# Mutating a helical minibinder against a porin family protein

The binder covered a largely hydrophobic face of β-strands, with adjoining loops and part of the N-terminal helical region, on a porin family protein from the FCB group of bacteria.

Target sequence: MKHLLFTLAIAILLGSSASAQTGRTDGAEESEFGKGGYPFGGPSHRVYLNTAFGSGFFDLTDVNKTRTGFLYGVDLGVEMDQWLGIQASYNYLSDRDISIFSLGSRFAYAFDPFVYHVSLNAGLYAPNEGSRNFGLAPGAGIDIVLHKRVRIGLDYKHDFIFTDNRTTDMDRIYAGLKFFF

Starting binder, 93 residues in three helices: SARRRLRRLERRARRHARRLARILARLPPERREPGASFVRGVEIFIDVFFALGEEYVADNENFLDQTEELLDEFEEAVDEIEEAVDEAERRRR

Modelled complex:
């Protein structure tokens, strides 16, 4: 029931984030946690690039319970308001030579100097051998704001990869350096 | 057909998202903007998921079955959110 817990966590964060106000006067009750989007400030469209390194954990067969691979990735995204962003991602997993291309929405909750975030991502999982598969990945993470344009973060994603007769699971854990333009 | 089943699943997903929007519209004014942003994020994901799904997996029964299960979980999550909002309203009275 990972999606249920994920959705509940978002609902709790929405309740908490409503108490954080910004100085913006656009008619919404803005909280200090919204202003805690330092350095990305109040509602603005900001483009970011993330580079990430970490590990993926596969259960690709019943014989091999888990296989670990080195993960390298880049994300390109835009913050649409102080909570909501969208992002496109590429990740490469070296052990299985799998490329992952994904698009998703990201909801962020700022508590200075931290930014907690959750995301829902849909993507294509392209192994070097075999067919491309569709999948989705709920994600969660935490960033530490180092500068108004720079964060470091730790991310987790759980991938559900749909094949013809089963769902293959994967976990990804990675750290990243995020740059805002 | 599989395409028709996928379209029915998309319509169901959007119904749940609209219900969620109505529930979160009942939040106090200071919480409504983040609630609307959250719903917009869910709607964007639905757009992406079903657009990509139609392109790549229309004949995949596992995908369709798993999508239906995910929608069941989504509905359950919306129910739990509604309970939390109802509880918050009772406490304000």

All structures and effects on binding described here were computed, not measured. Each variant was built from and compared with the reference, the best design up to that point.

## 1. E30D, R31Y, F38R, E80P

This variant ranked far lower and was dropped. It had no reliable pose to inspect. Binder Phe38 had rested on target Phe107, so arginine may have brought charge into a nonpolar contact, while Pro80 could have disrupted helix 3.

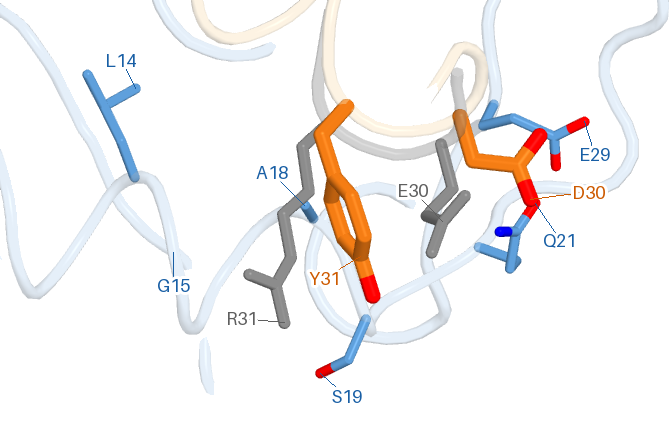
R31Y and E30D laid onto the earlier pose near target Leu14, Ala18 and Gln21, with old side chains gray, new ones orange and target residues blue. Throughout, dashed lines are the polar contacts of just the one model drawn; the text counts only contacts that most of the models share.

## 2. V48I, L70I

The pair ranked higher and became the reference. In helix 2, Val48 had touched target Leu103, and the longer isoleucine also reached Gly104. In helix 3, Ile70 settled against target Leu136, which leucine had only grazed. Closer hydrophobic packing at either site could explain the gain.

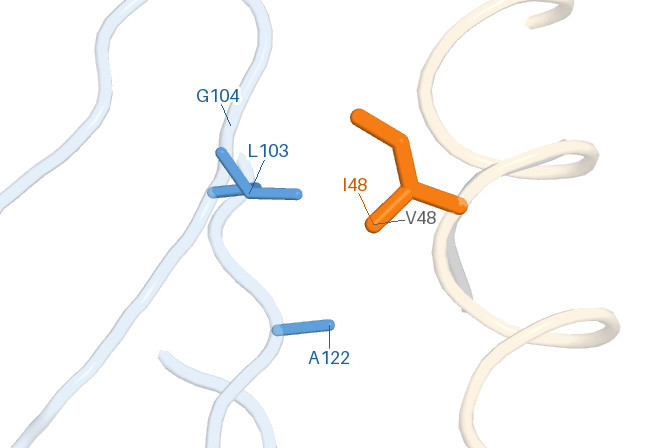
V48I beside target Leu103, Gly104 and Ala122.

## 3. R31K, L52D, N62D, E80N

These mutations ranked far lower and were discarded. The binder's placement became uncertain. Its Leu52 had lain against target Ala122 and Phe134, where burying a charged aspartate would be costly. That is a plausible cause, although Arg31's hydrogen bond to the target Ser16 backbone was also at stake.

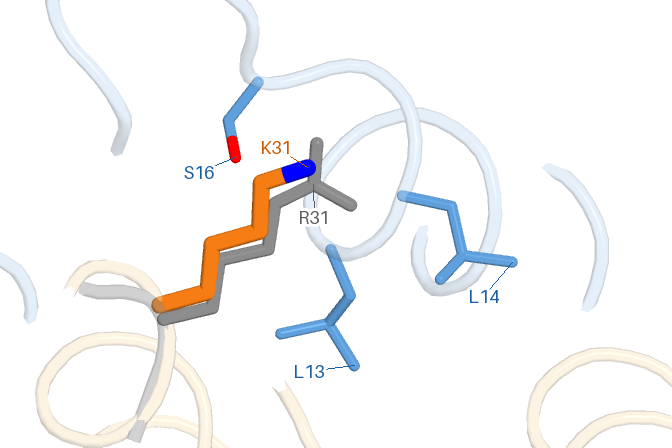
R31K laid onto the earlier pose near target Leu13, Leu14 and Ser16.

## 4. P34M, F63I

This variant ranked higher and replaced the reference. In helix 2, Pro34 had touched only target Trp83, whereas the long, flexible methionine also reached Leu13, Phe107 and Tyr109. Binder Ile63 kept phenylalanine's contacts with target Phe134 and Phe162. The wider reach of Met34 is the more visible explanation, though it was not tested alone.

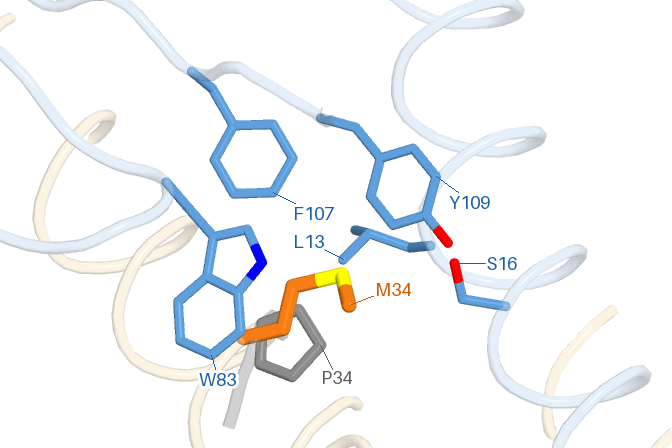
P34M among target Leu13, Trp83, Phe107 and Tyr109.

## 5. E30R, R40Y, L52P, R92K

The combination ranked far lower and was set aside. Binder Tyr40 kept target Leu84 and added Met80, but gave up arginine's salt bridge to target Asp81. Pro52 lost leucine's contacts with target Ala122 and Phe134 and may have distorted helix 2. Binder positions 30 and 92 had little or no contact.

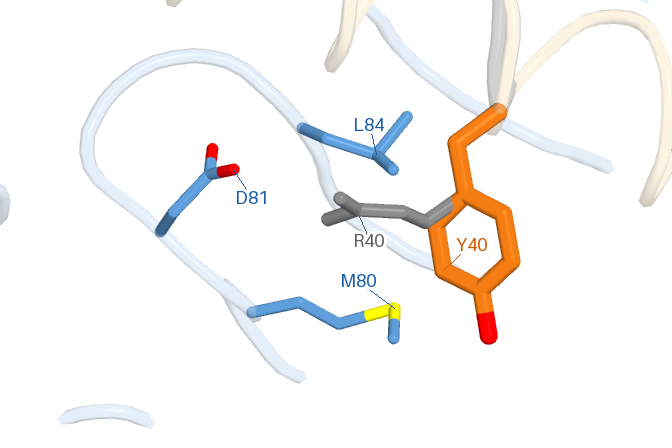
R40Y beside target Met80, Asp81 and Leu84.

## 6. F49V, Y56L

With these mutations the design ranked lower, so the reference stayed. Binder Phe49 had covered target Phe134, Leu136 and Phe162, while the short valine only brushed the surface. Leu56 retained tyrosine's contacts with target Leu124 and Phe134, which points toward lost bulk at position 49.

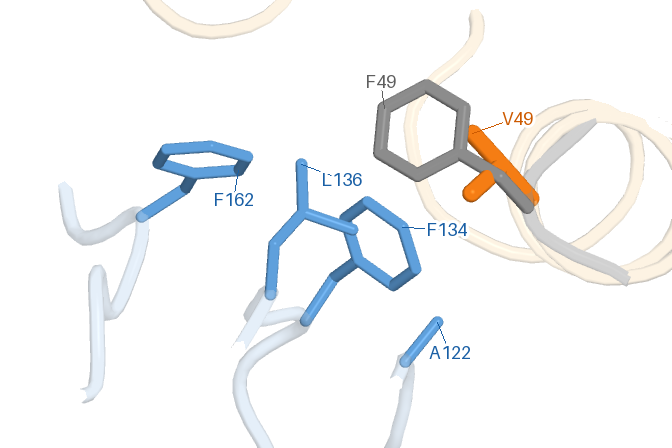
F49V facing target Ala122, Phe134, Leu136 and Phe162.

## 7. G53N, Q66L

This pair ranked far lower and was not kept. Binder Asn53 pressed on target Phe134, which glycine had barely reached, and Leu66 stayed on Phe162 as glutamine had. Binder Asn60 and Asn62 lost hydrogen bonds to the target backbone, and Phe49 left target Phe162. A side chain at position 53 may have wedged the surfaces apart.

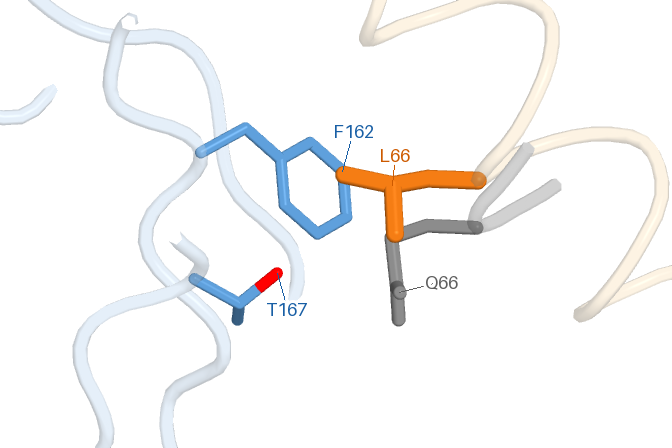
Q66L beside target Phe162 and Thr167.

## 8. L6F, E33P, N62H, Q66A

This variant ranked higher and became the new reference. Binder His62 kept asparagine's packing on target Asn165 and Arg166, and traded a hydrogen bond to the Arg166 backbone for bonds to the backbone and side chain of Thr167. Binder Ala66 still touched target Phe162, Pro33 still touched Trp83, and Phe6 made no steady contact. Proline may suit the beginning of helix 2, but no single mutation can be credited.

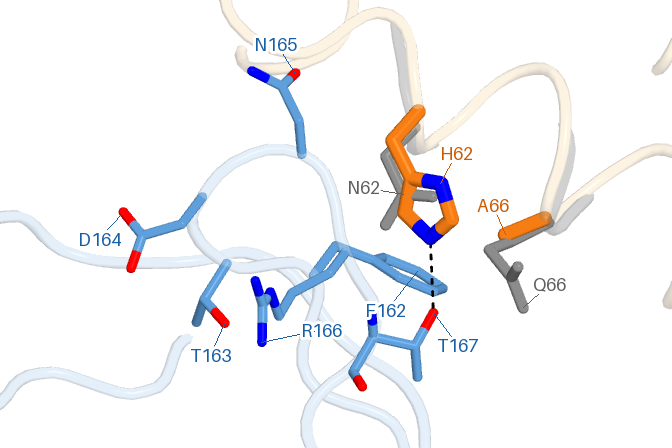
N62H and Q66A along the target stretch from Phe162 to Thr167.

## 9. E30S, E73T

The ranking was essentially unchanged, and the reference stood. Binder Ser30 lost glutamate's faint contact with target Gln21, while Thr73 leaned on target Lys2, previously only grazed. These marginal contacts appeared to matter little.

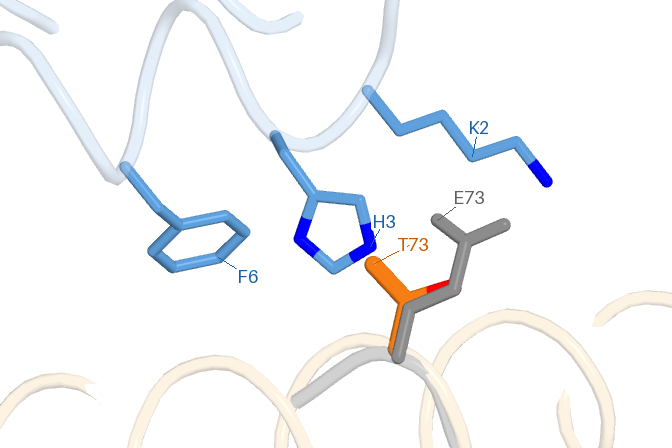
E73T near target Lys2, His3 and Phe6.

## 10. E30L, I44V, G53Q, N60F

These mutations ranked far lower and were dropped. The shorter binder Val44 kept target Ile86 and Ser105 but lost Met80. Phe60 lay against target Asp164, unable to make asparagine's hydrogen bond to the Phe162 backbone, and Leu30 made no steady contact. Gln53 pressed on target Phe134 as Asn53 had, again suggesting crowding.

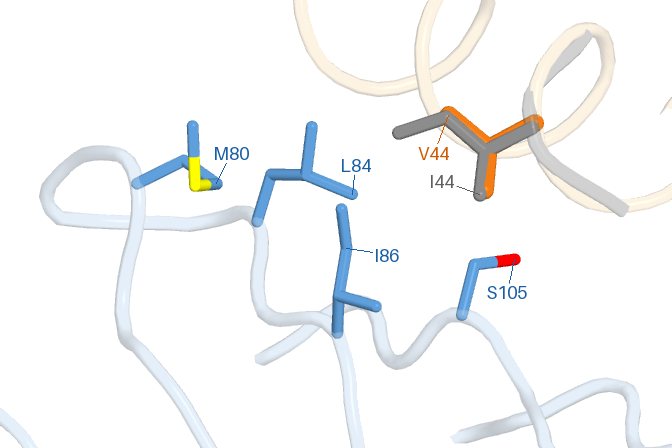
I44V beside target Met80, Leu84, Ile86 and Ser105.

## 11. N60H, I81E

This variant ranked level with the reference and was not adopted. In the binder's loop, His60 exchanged the hydrogen bond to the target Phe162 backbone for packing on Thr163 and Asp164, so that bond seemed replaceable. Binder Glu81 touched target Ile10 as isoleucine had.

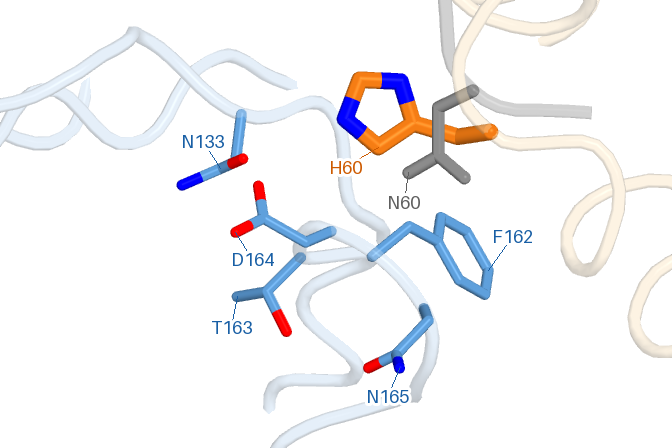
N60H near target Phe162, Thr163 and Asp164.

## 12. R31V, Y56F, E73D, A84F

The design ranked about the same, leaving the reference in place. Binder Val31 lost arginine's hydrogen bond to target Ser17, while Phe84 reached target Leu14 better than alanine had. Phe56 kept tyrosine's partners and added target Asn133, and Asp73 remained marginal. Gains and losses may have been small or may have cancelled.

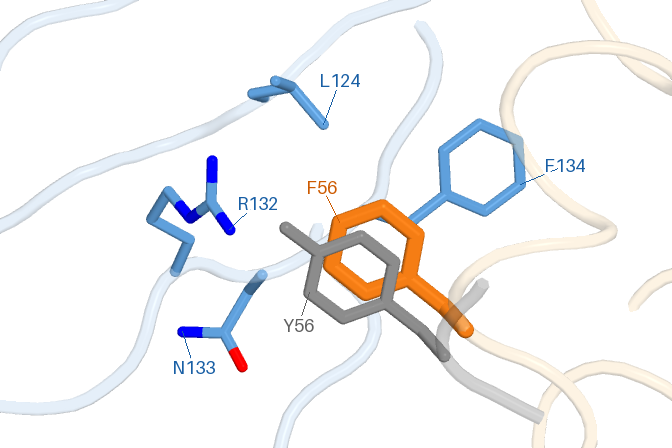
Y56F among target Leu124, Arg132, Asn133 and Phe134.

## 13. F38L, E76Q

Ranking barely moved, and neither mutation was kept. Binder Leu38 held target Phe107 but lost Ala9 and Leu13, and position 76 stayed out of contact. A smaller nonpolar side chain apparently sufficed at position 38.

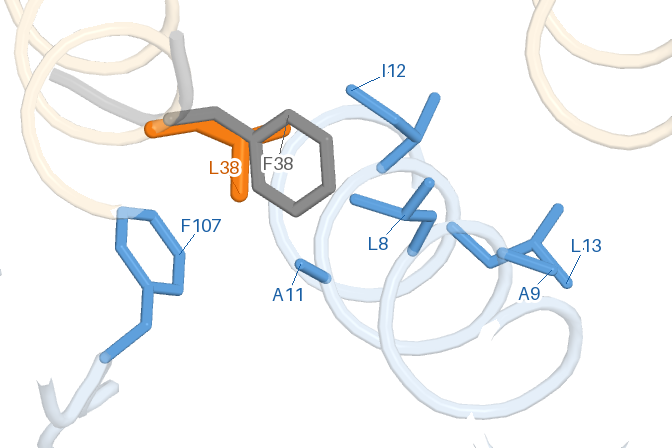
F38L near target Ala9, Leu13 and Phe107.

## 14. Y56F, I81L

This pair also ranked alongside the reference without replacing it. Binder Phe56 stayed on target Leu124 and Phe134, swapping Arg132 for Asn133, and Leu81 kept target Ile10. The tyrosine hydroxyl again looked dispensable.

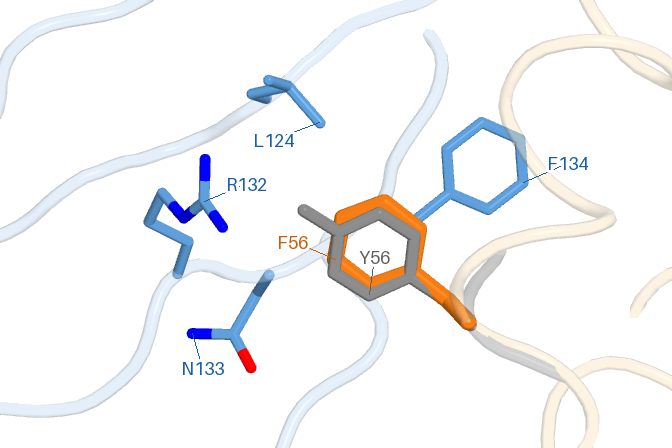
Y56F beside target Leu124, Arg132, Asn133 and Phe134.

## 15. I44F, I48W

The variant ranked about even and was not carried forward. Binder Phe44 kept target Ile86 but moved from Met80 and Ser105 to Leu103 and Gly104. Trp48 packed on target Leu103 and Ala122 and hydrogen-bonded to their backbones, while binder Phe49 and Leu52 lost Ala122. The larger rings seemed to redistribute the packing without improving it.

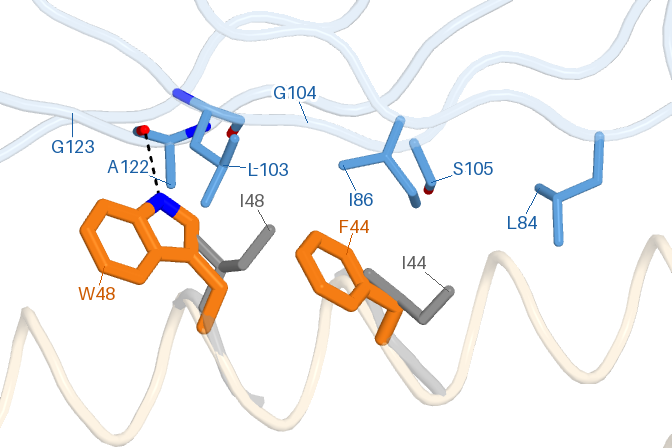
I44F and I48W over target Ile86, Leu103, Gly104 and Ala122.

## 16. H62N, I63L

Ranking was little changed, so the reference was retained. Binder Asn62 kept a hydrogen bond to target Thr167 and bonded to the backbones of Thr163 and Arg166 instead of Thr167's. Leu63 matched isoleucine's contacts with target Phe134 and Phe162. Histidine alone therefore probably did not account for the gain in variant 8.

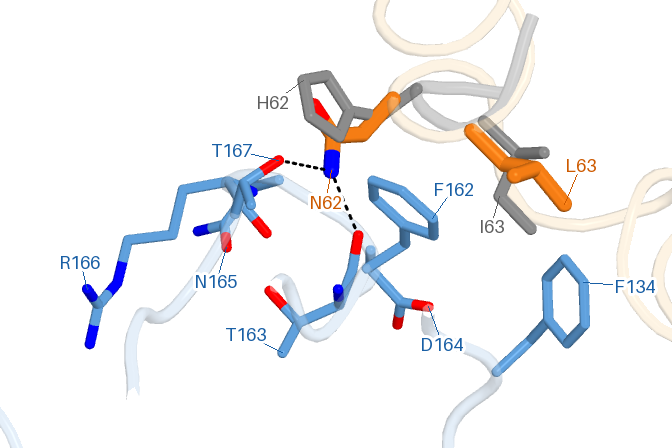
H62N and I63L near target Phe134 and residues Phe162 to Thr167.

## The final design

Variant 8 was the best overall, ranking far higher than the start with a confidently predicted interface. It carried L6F, E33P, P34M, V48I, N62H, F63I, Q66A and L70I.

Final sequence: SARRRFRRLERRARRHARRLARILARLPPERRPMGASFVRGVEIFIDIFFALGEEYVADNEHILDATEEILDEFEEAVDEIEEAVDEAERRRR

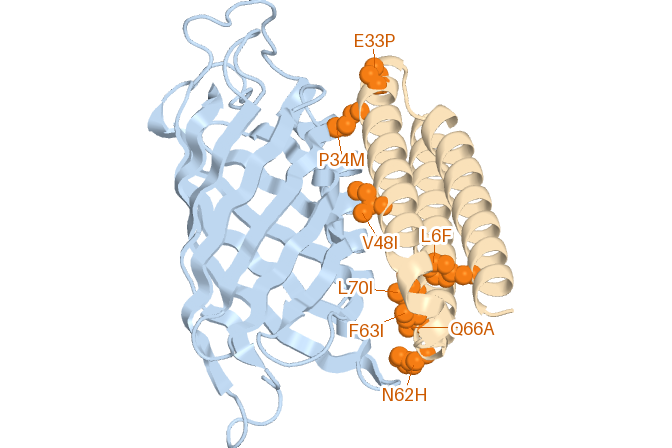
The final complex, with the target pale blue, the binder pale orange and side chains that differ from the start as orange spheres.

## What this target wants

The predictions favor a hydrophobic stripe along binder helix 2: methionine at 34 near target Trp83 and Phe107, phenylalanine or leucine at 38, and isoleucine at 44 and 48, where larger rings brought no gain. Binder Phe45, Phe49, Leu52 and an aromatic residue at 56 cover the patch formed by target Leu120, Ala122, Leu124, Phe134 and Leu136. Helix 3 extends the cover with isoleucine or leucine at 63, alanine at 66 and isoleucine at 70.

At the edges, they favor polar partners: binder Ser37 and Arg40 near target Asp81, and asparagine or histidine at 60 and 62 against the target stretch from Phe162 to Thr167.

They disfavor charge at binder positions 38 and 52, proline in mid-helix, a small side chain at 49, and asparagine or glutamine in place of Gly53. Every variant combined mutations, so these preferences for individual positions remain inferences.